The surface that the nanobody covers on this target, a type II toxin-antitoxin system HicA family toxin from Haloferacales, is made of helices near each end of the chain, part of a strand and the adjoining loops.

Target sequence: MSGPPRDFSGREIVSVLSSFGYRKDRQRGSHAIMKYTNPDTNEVRTVTVPLHDRVKIGTLQSIAEQCGADDFDAWCRWIDEHR

Starting nanobody sequence: EVQLVESGGGLVQAGGSLRLSCAASGSTSTSIYMRWYRQAPGKQRELVASITIVGVTKYVDSVKGRFTISRDNAENTLYLQMNSLKPEDTAVYYCWDLRSPFSSTSYWGQGTQVTVSS

Modelled complex:
Amino acid sequence: MSGPPRDFSGREIVSVLSSFGYRKDRQRGSHAIMKYTNPDTNEVRTVTVPLHDRVKIGTLQSIAEQCGADDFDAWCRWIDEHR
Amino acid sequence: EVQLVESGGGLVQAGGSLRLSCAASGSTSTSIYMRWYRQAPGKQRELVASITIVGVTKYVDSVKGRFTISRDNAENTLYLQMNSLKPEDTAVYYCWDLRSPFSSTSYWGQGTQVTVSS
């Protein structure tokens, strides 16, 4: 079985994050600033998403890290499943 | 630490209905992502339905139109309304809970048996 797709737009990523409780805090130029507040600890996680039509793989890896993902391929499957 | 307890299973005739519940305890926080899985005897556990904190739902094709997943965020409770039940729906049904997005840490319930007789 081939690996997950990695051809995501920034808008697709923002949409998926929003479905999981992130909010768009603001937009800075071509970047959306997404925030998630952990309801158990009140800690805030901030994720910066470039709003390109095709986000480069190195940037996808950085976004996944900001999301707290410990497996990049699993993160990509997650985005693909919920886009 | 979260503990999940499923309830509402039982024996029902084909064509009947059941409503499963999954109550989370040990935390008052709202779950970010919840799923129902099921495991029939001799088979692997399979995804049935999922729901996000904002109410976006997905279903496996075999239950679309018959099963409805829902949640009560205030009571931290997950539901599965199962209508038009078939013998192939016979399985142990498990609740699954993710407390933080994209985390590797998730919680499983102990399961509730659903048996559908012909």
């Amino acid at each position: 079985m081939s690996g997950p797709p990695r051809d995501f737009s920034g808008r697709e990523i923002v949409s998926v994050l929003s479905s999981f409780g992130y909010r768009k805090d603001r937009q800075r130029g071509s970047h959306a600033i997404m925030k998630y507040t952990n309801p158990d600890t009140n800690e805030v996680r901030t994720v910066t998403v470039p709003l390109h039509d095709r986000v480069k793989i190195g940037t996808l890896q950085s976004i996944a890290e900001q999301c707290g993902a410990d497996d990049f391929d699993a993160w990509c499957r997650w985005i693909d499943e919920h886009r | 630490e979260v503990q999940l307890v499923e309830s509402g299973g039982g024996l029902v005739q084909a064509g009947g209905s059941l409503r499963l519940s999954c109550a989370a305890s040990g935390s008052t926080s709202t779950s970010i992502y919840m799923r129902w899985y099921r495991q029939a005897p001799g088979k692997q556990r399979e995804l049935v339905a999922s729901i996000t904190i904002v109410g976006v739902t997905k279903y496996v094709d075999s239950v679309k139109g018959r099963f409805t997943i829902s949640r009560d965020n205030a009571e931290n409770t997950l539901y599965l309304q199962m209508n038009s039940l078939k013998p192939e729906d016979t399985a142990v049904y498990y609740c699954w809970d993710l407390r933080s997005p994209f985390s590797s840490t998730s919680y499983w319930g102990q399961g509730t048996q659903v048996t559908v007789s012909s």

All structures and outcomes here were computed, and none was tested experimentally. Residues are numbered sequentially along each chain, not by an antibody scheme. Every swap was made in the binder, and the partners named for a binder residue belong to the target. The starting design, which could not be placed on the target with confidence, was the first running best.

## Design 1: position 33

In CDR1, p.Tyr33Arg replaced a tyrosine that had no reliable contacts to assign. The swap was predicted to weaken binding relative to the start. The placement remained uncertain, so contacts could not explain the loss.

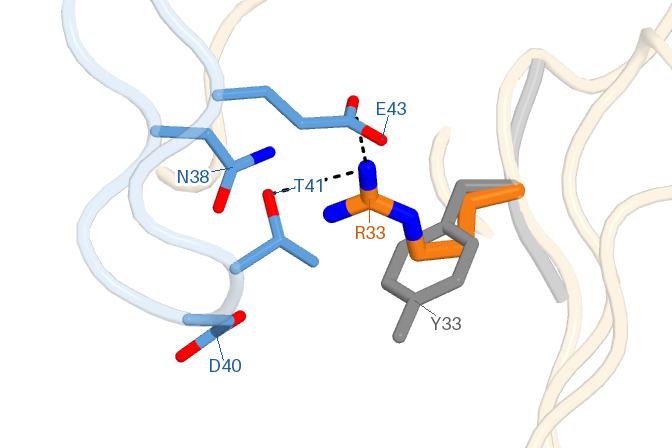
The p.Tyr33Arg swap near target Asn38, Asp40, Thr41 and Glu43, with the old binder overlaid on the new pose, the old side chain gray, the new one orange and target residues blue. Dashes in these pictures mark polar contacts in a single prediction; the text goes by what most predictions agree on, which may be fewer bonds.

## Design 2: positions 56 and 100

The pair p.Val56Ile/p.Ser100Arg changed CDR2 and CDR3 together, with neither old residue yet having a dependable partner. The modelled interface improved, and this became the running best. The binder now had a defined pose, with Ile56 grazing target Ser19 and Arg100 resting against Asn38. This design alone could not show which swap mattered.

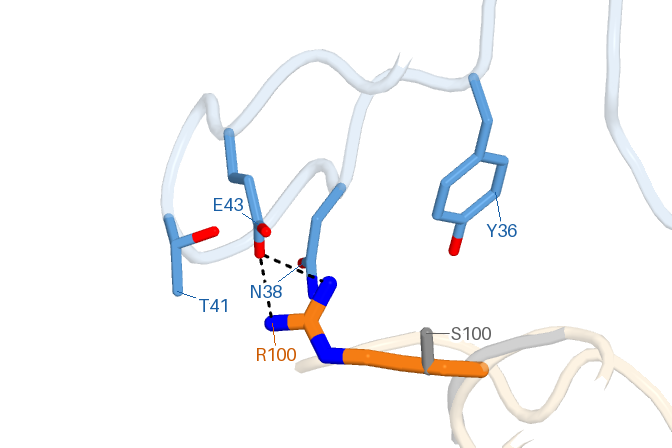
The p.Ser100Arg swap with target Tyr36, Asn38, Thr41 and Glu43.

## Design 3: position 102

Binder Phe102 in CDR3 sat among target Leu17, Cys67, Trp75, Trp78 and Ile79 when p.Phe102Val was tried. The swap was predicted to destabilize the complex severely, and the pose became unreliable. A small branched side chain probably could not fill the hydrophobic pocket that had held the ring.

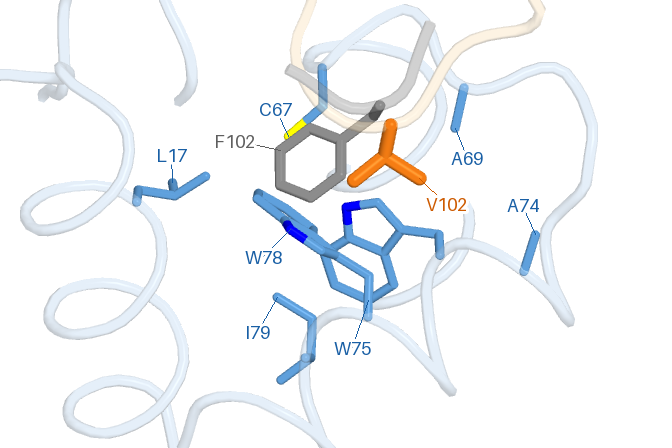
The p.Phe102Val swap among target Leu17, Cys67, Ala69, Ala74, Trp75, Trp78 and Ile79.

## Design 4: position 30

The swap p.Thr30Val removed the hydroxyl from a CDR1 residue with no consistent target partner. The predicted effect was neutral, and threonine stayed. Valine found no partner either, suggesting that the position contributed little in this pose.

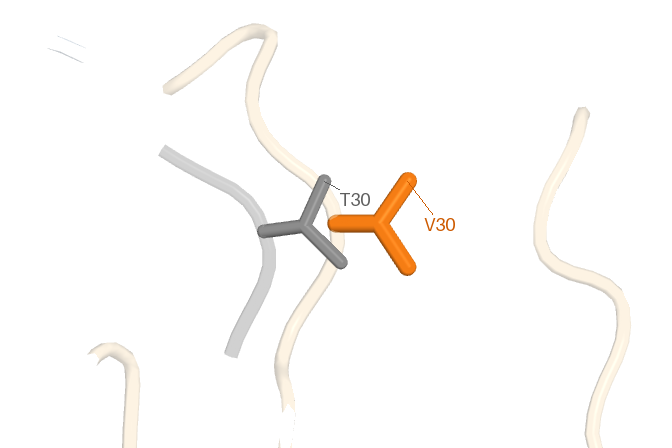
The p.Thr30Val swap, with no target residue close enough to draw.

## Design 5: position 33

Binder Tyr33 now lay against target Phe20, Trp78 and His82 and hydrogen-bonded to His82; p.Tyr33Phe took away its hydroxyl. Expected affinity was essentially unchanged, so tyrosine was retained. Phenylalanine kept the same neighbours without the hydrogen bond, while binder Ser29 gained contact with Pro39. The hydroxyl appeared dispensable.

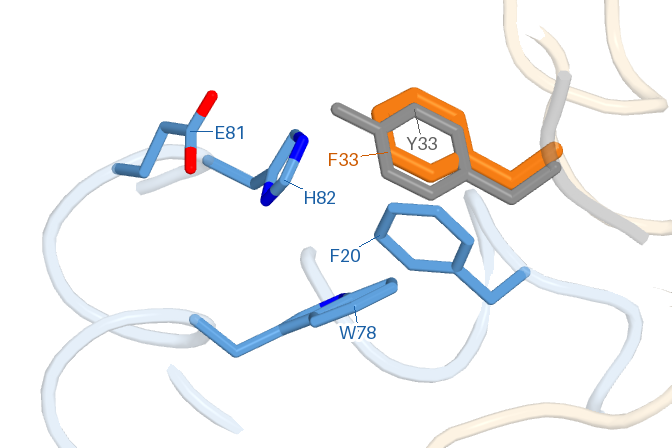
The p.Tyr33Phe swap with target Phe20, Trp78, Glu81 and His82.

## Design 6: position 28

With p.Thr28Tyr, a large aromatic replaced a CDR1 residue that only brushed target Asp40. The modelled interface neither improved nor deteriorated, and the swap was set aside. Tyrosine made no lasting contact, although binder Ser29 again reached Pro39. The position was probably too peripheral for extra bulk to count.

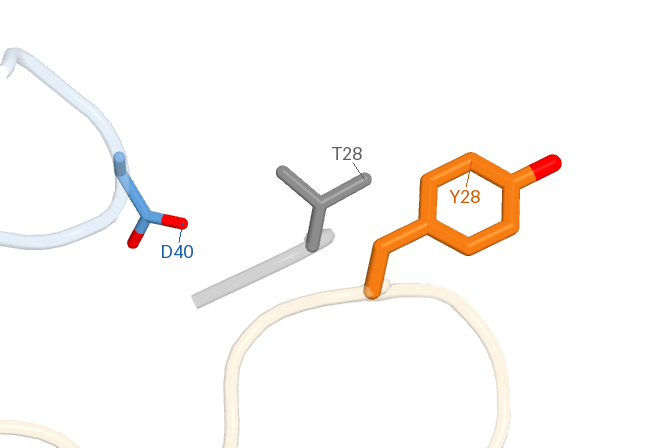
The p.Thr28Tyr swap near target Asp40.

## Design 7: position 102

The swap p.Phe102Ala cut the ring lodged among target Leu17, Cys67, Trp75, Trp78 and Ile79 back to a methyl group. Binding was predicted to weaken. As with valine, no trustworthy pose remained, consistent with a pocket left largely empty.

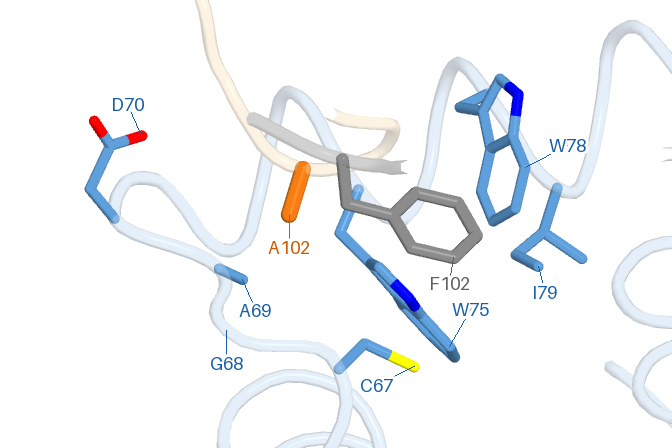
The p.Phe102Ala swap among target Cys67, Gly68, Ala69, Asp70, Trp75, Trp78 and Ile79.

## Design 8: position 33

In p.Tyr33Ser, a small polar residue replaced the tyrosine touching target Phe20, Trp78 and His82. This was expected to reduce affinity, and the binder lost its defined placement. Since phenylalanine had been tolerated while serine and arginine had not, the aromatic ring was probably what suited this aromatic patch.

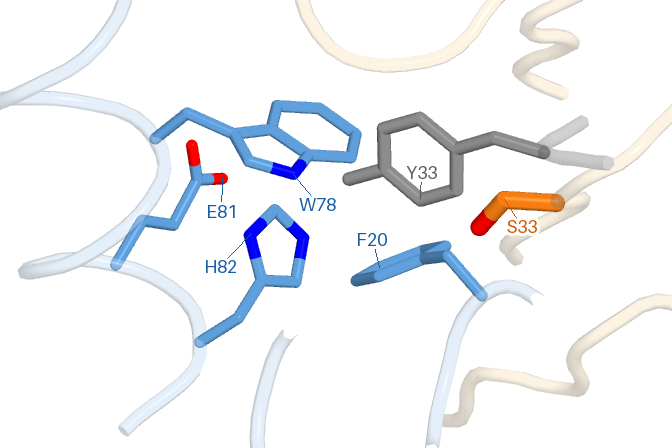
The p.Tyr33Ser swap with target Phe20, Trp78, Glu81 and His82.

## Design 9: position 56

The swap p.Ile56Val restored the original residue where isoleucine lightly touched target Ser19. Predicted binding held about level, and Ile56 stayed. Valine skimmed Ser19 in the same way, and binder Ser29 met Pro39. Because this variant differed from the start only by Arg100, it pointed to the arginine as the source of the gain in design 2.

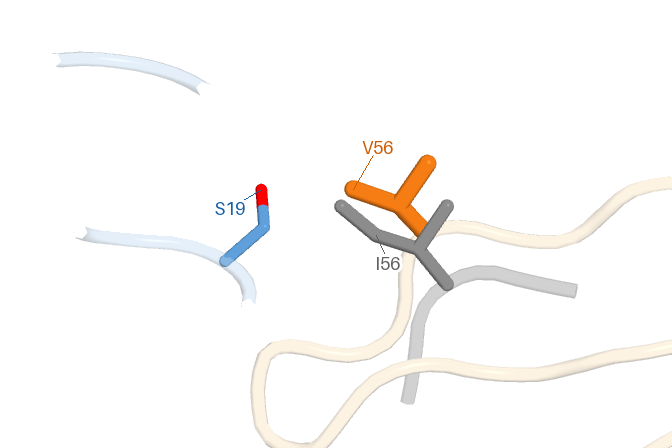
The p.Ile56Val swap beside target Ser19.

## Design 10: position 102

With p.Phe102Ile, a larger aliphatic residue than valine took the place of the ring among target Leu17, Cys67, Trp75, Trp78 and Ile79. The predicted effect was negative, and the pose was again uncertain. Hydrophobicity alone seemed insufficient for this pocket.

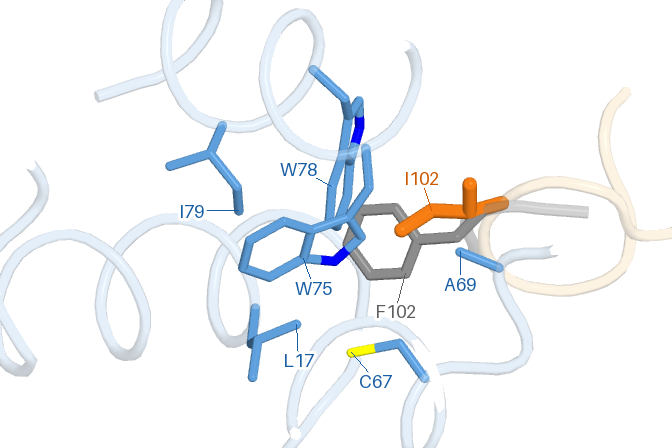
The p.Phe102Ile swap among target Leu17, Cys67, Ala69, Trp75, Trp78 and Ile79.

## Design 11: position 102

The swap p.Phe102Leu, at the same pocket by target Trp75 and Trp78, moved the branch point away from the backbone, closer to phenylalanine's shape. The modelled interface deteriorated, leaving no dependable pose. Alanine, valine, isoleucine and leucine had all fallen short, in no simple order of size, which suggested a need for a broad, flat ring beside the tryptophans.

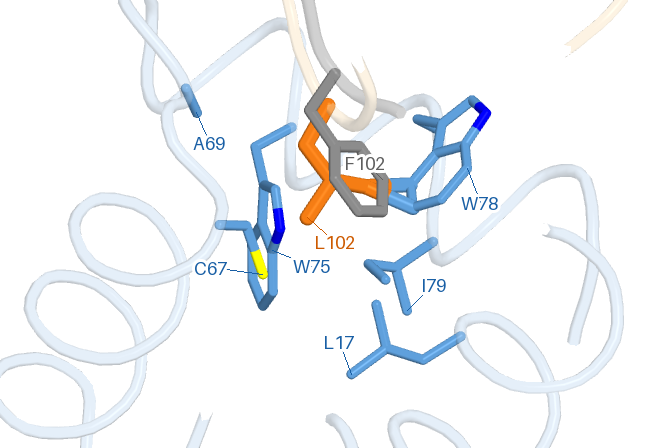
The p.Phe102Leu swap among target Leu17, Cys67, Ala69, Trp75, Trp78 and Ile79.

## Design 12: position 98

Binder Leu98 in CDR3 leaned on target Trp78, and p.Leu98Ser made it small and polar. Predicted stability hardly moved, and leucine was kept. Serine still touched Trp78. Binder Thr30 reached Pro39 and took over hydrogen bonding to Asp40 from Ser29, while binder Ile32 lost Phe20 and Pro101 lost Tyr22. These shifts may have cancelled out, and a large hydrophobe seemed unnecessary at position 98.

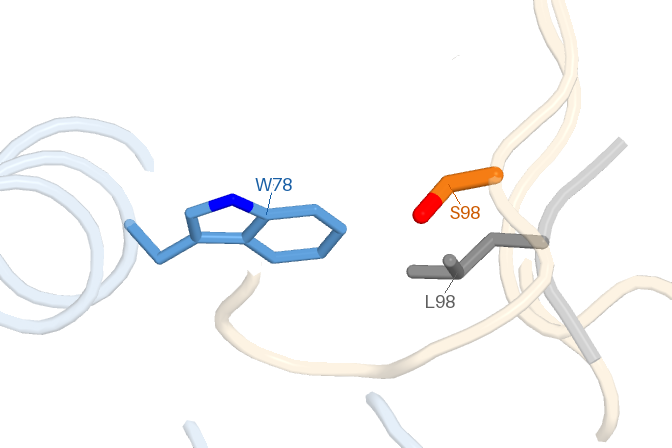
The p.Leu98Ser swap beside target Trp78.

## Design 13: position 100

The swap p.Arg100Pro replaced the arginine resting against target Asn38. It was expected to reduce affinity sharply, and the binder could no longer be placed reliably. Proline removed a long, charged side chain and put a second rigid residue beside binder Pro101; either change could have unsettled CDR3.

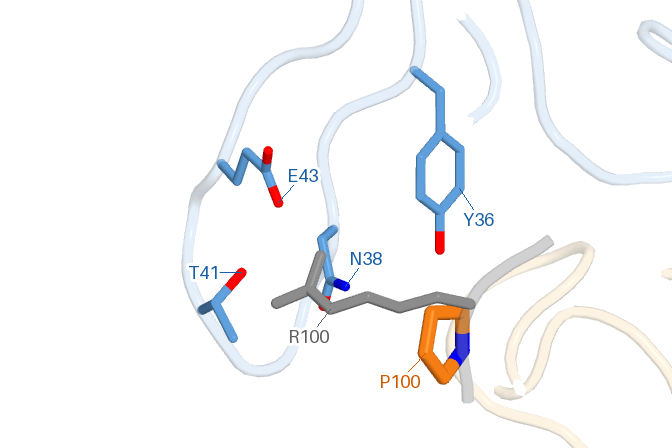
The p.Arg100Pro swap with target Tyr36, Asn38, Thr41 and Glu43.

## Design 14: position 101

Binder Pro101 contacted target Tyr22 and Tyr36 before p.Pro101Met. The swap was predicted to strengthen binding and was carried into the running best. Methionine lay against Phe20, Tyr22 and Trp78, its flexible, sulfur-containing side chain probably reaching further among these rings than proline could. Binder Thr30 also met Pro39 and replaced Ser29 in hydrogen bonding to Asp40, while binder Lys58 lost a hydrogen bond to the Glu81 backbone.

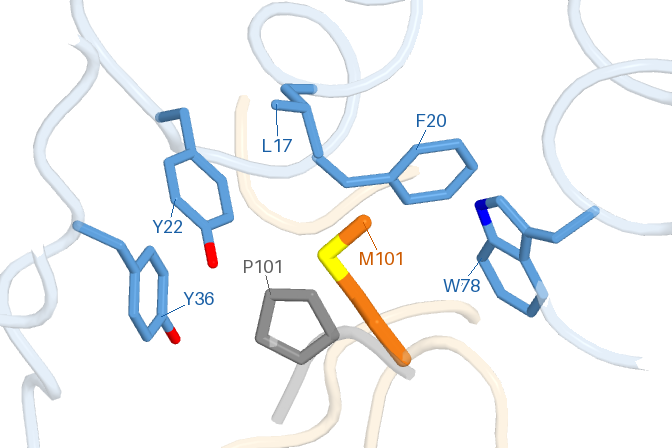
The p.Pro101Met swap with target Leu17, Phe20, Tyr22, Tyr36 and Trp78.

## Design 15: position 32

In CDR1, p.Ile32Val shortened a residue in marginal contact with target Phe20 and Tyr36. The predicted effect was positive, making this the new running best. Valine's own contacts were just as faint, and the changes lay in CDR3. Binder Arg100 hydrogen-bonded to the Gly68 backbone, Phe102 gained contact with Ile79 and a backbone-to-backbone hydrogen bond with Asp70, and Met101 lost Trp78. The smaller side chain may have let CDR3 settle against the target loop.

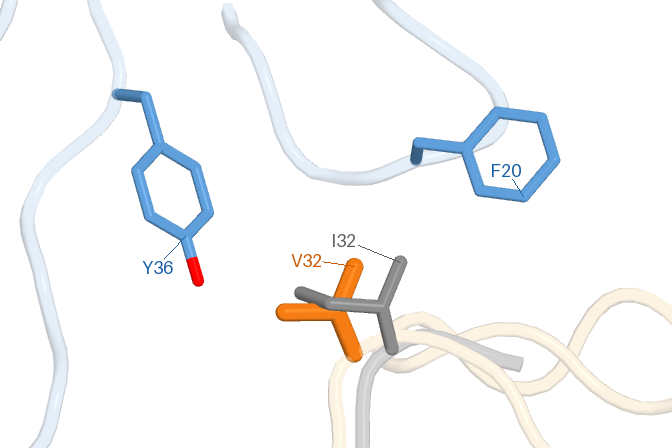
The p.Ile32Val swap with target Phe20 and Tyr36.

## Design 16: positions 102 and 104

The pair p.Phe102Ala/p.Ser104Asp altered two CDR3 residues. Binder Phe102 had filled its pocket, now including target Ala69, and both it and Ser104 had hydrogen-bonded to Asp70. The modelled interface deteriorated greatly, with no credible pose left. Alanine had already been unfavorable alone, and the new aspartate may have repelled Asp70, but its share could not be separated.

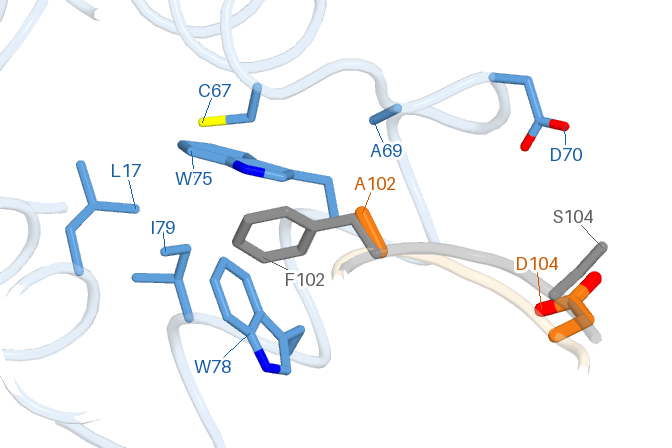
The p.Phe102Ala/p.Ser104Asp swaps with target Leu17, Cys67, Ala69, Asp70, Trp75, Trp78 and Ile79.

## Design 17: position 53

Binder Ile53 in CDR2 sat against target Phe20, and p.Ile53Lys introduced a charge there. Binding was predicted to weaken substantially. Lysine left Phe20 and merely grazed Tyr36 and Pro39; binder Thr30 lost Pro39, though Tyr33 gained contact with His82. The likely cost was giving up nonpolar cover of Phe20 with no salt bridge in return.

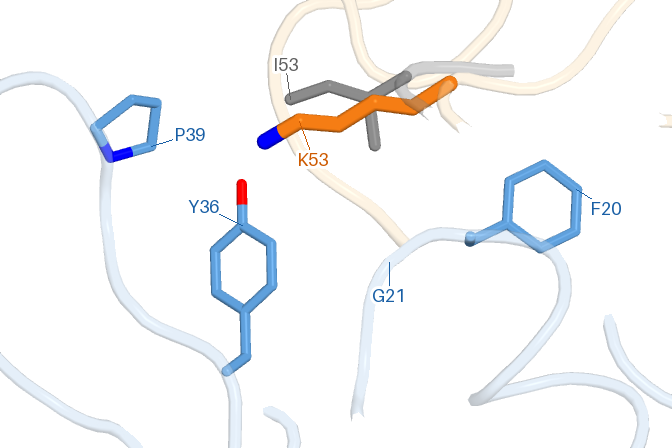
The p.Ile53Lys swap with target Phe20, Gly21, Tyr36 and Pro39.

## Design 18: positions 35 and 100

The pair p.Arg35Lys/p.Arg100Tyr replaced two binder arginines. Arg35 had formed a salt bridge with target Glu81, while Arg100 had formed one with Asp70 and hydrogen-bonded to the Gly68 backbone. Together the swaps were predicted to destabilize the complex. Neither new residue held a target contact, and binder Thr30 and Phe102 also lost hydrogen bonds, despite gains for Ser29 and Met101. Lysine may have lacked the reach and tyrosine lacked the charge, but neither swap was tested alone.

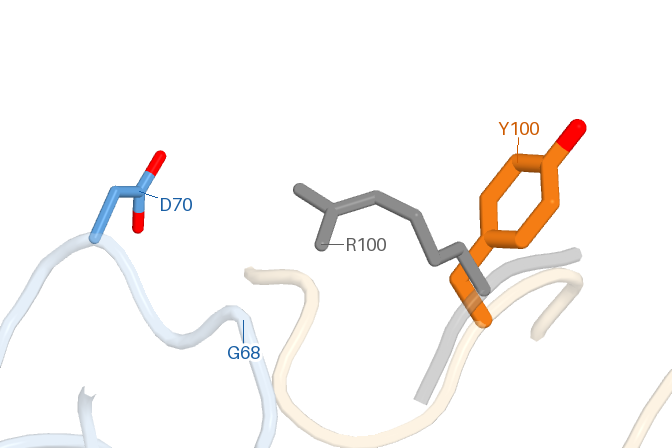
The p.Arg100Tyr swap with target Gly68 and Asp70.

## Design 19: position 98

The swap p.Leu98Gln put an amide on the residue adjoining target Trp78. It was expected to enhance affinity and joined the running best. Glutamine kept the Trp78 contact, while binder Val32 gained contact with Trp78, Tyr33 with His82 and Met101 with Tyr36. Tyr33 lost its hydrogen bond to His82, Met101 lost Leu17 and Phe102 lost Ile79. With serine neutral here, polarity alone was an unlikely cause, and the contacts gave no clear explanation.

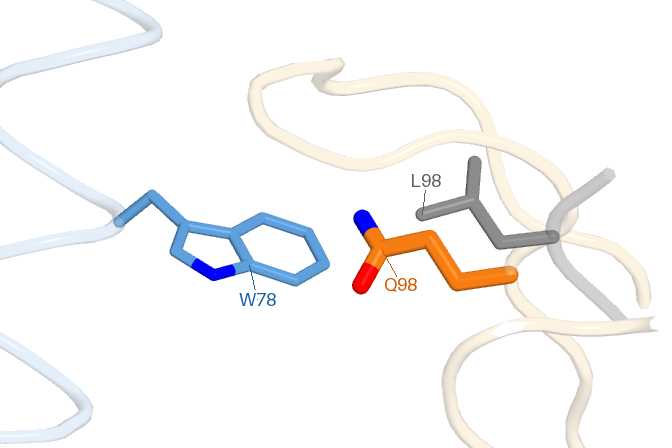
The p.Leu98Gln swap beside target Trp78.

## What the target favors

Design 19 was the best overall, carrying p.Ile32Val/p.Val56Ile/p.Leu98Gln/p.Ser100Arg/p.Pro101Met. It had a confidently modelled interface and was predicted to bind far more strongly than the start.

Final nanobody sequence: EVQLVESGGGLVQAGGSLRLSCAASGSTSTSVYMRWYRQAPGKQRELVASITIVGITKYVDSVKGRFTISRDNAENTLYLQMNSLKPEDTAVYYCWDQRRMFSSTSYWGQGTQVTVSS

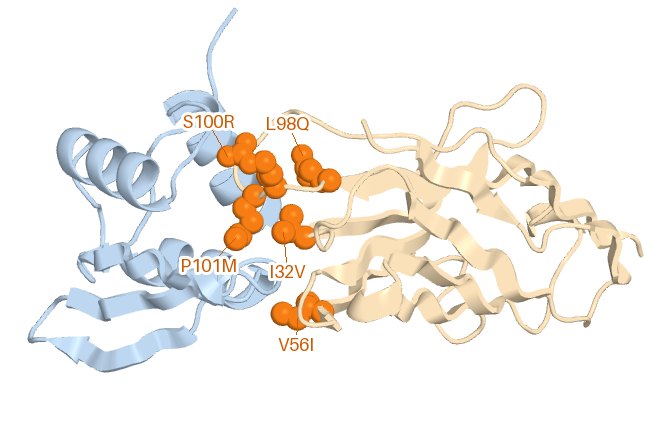
The whole final complex, with the target pale blue, the binder pale orange and the side chains that differ from the start as orange spheres.

The predictions favored a hydrophobic, largely aromatic centre. Binder position 102 needed phenylalanine, among the residues tried, in the pocket of target Leu17, Cys67, Ala69, Trp75 and Trp78. Position 33 called for an aromatic ring against Phe20 and His82, with the hydroxyl optional. Methionine at 101 spanned Phe20, Tyr22, Tyr36 and Trp78, and isoleucine at 53 covered Phe20. Beside Trp78, valine was preferred at 32 and glutamine at 98.

Polar contacts ringed that centre. Binder Arg100 paired with target Asp70 and the Gly68 backbone, and Arg35 with Glu81, although Arg35 was never tested alone. Binder Ser103 and the Phe102 backbone also hydrogen-bonded to Asp70, Thr52 to the Ser19 backbone, and Thr30 to Asp40. The swaps tried at 28, 30 and 56 made little difference, though Thr30 was tested before it engaged the target.

The predictions argued against aliphatic residues at 102, serine or arginine at 33, lysine at 53, proline at 100, and replacing Arg35 and Arg100 together.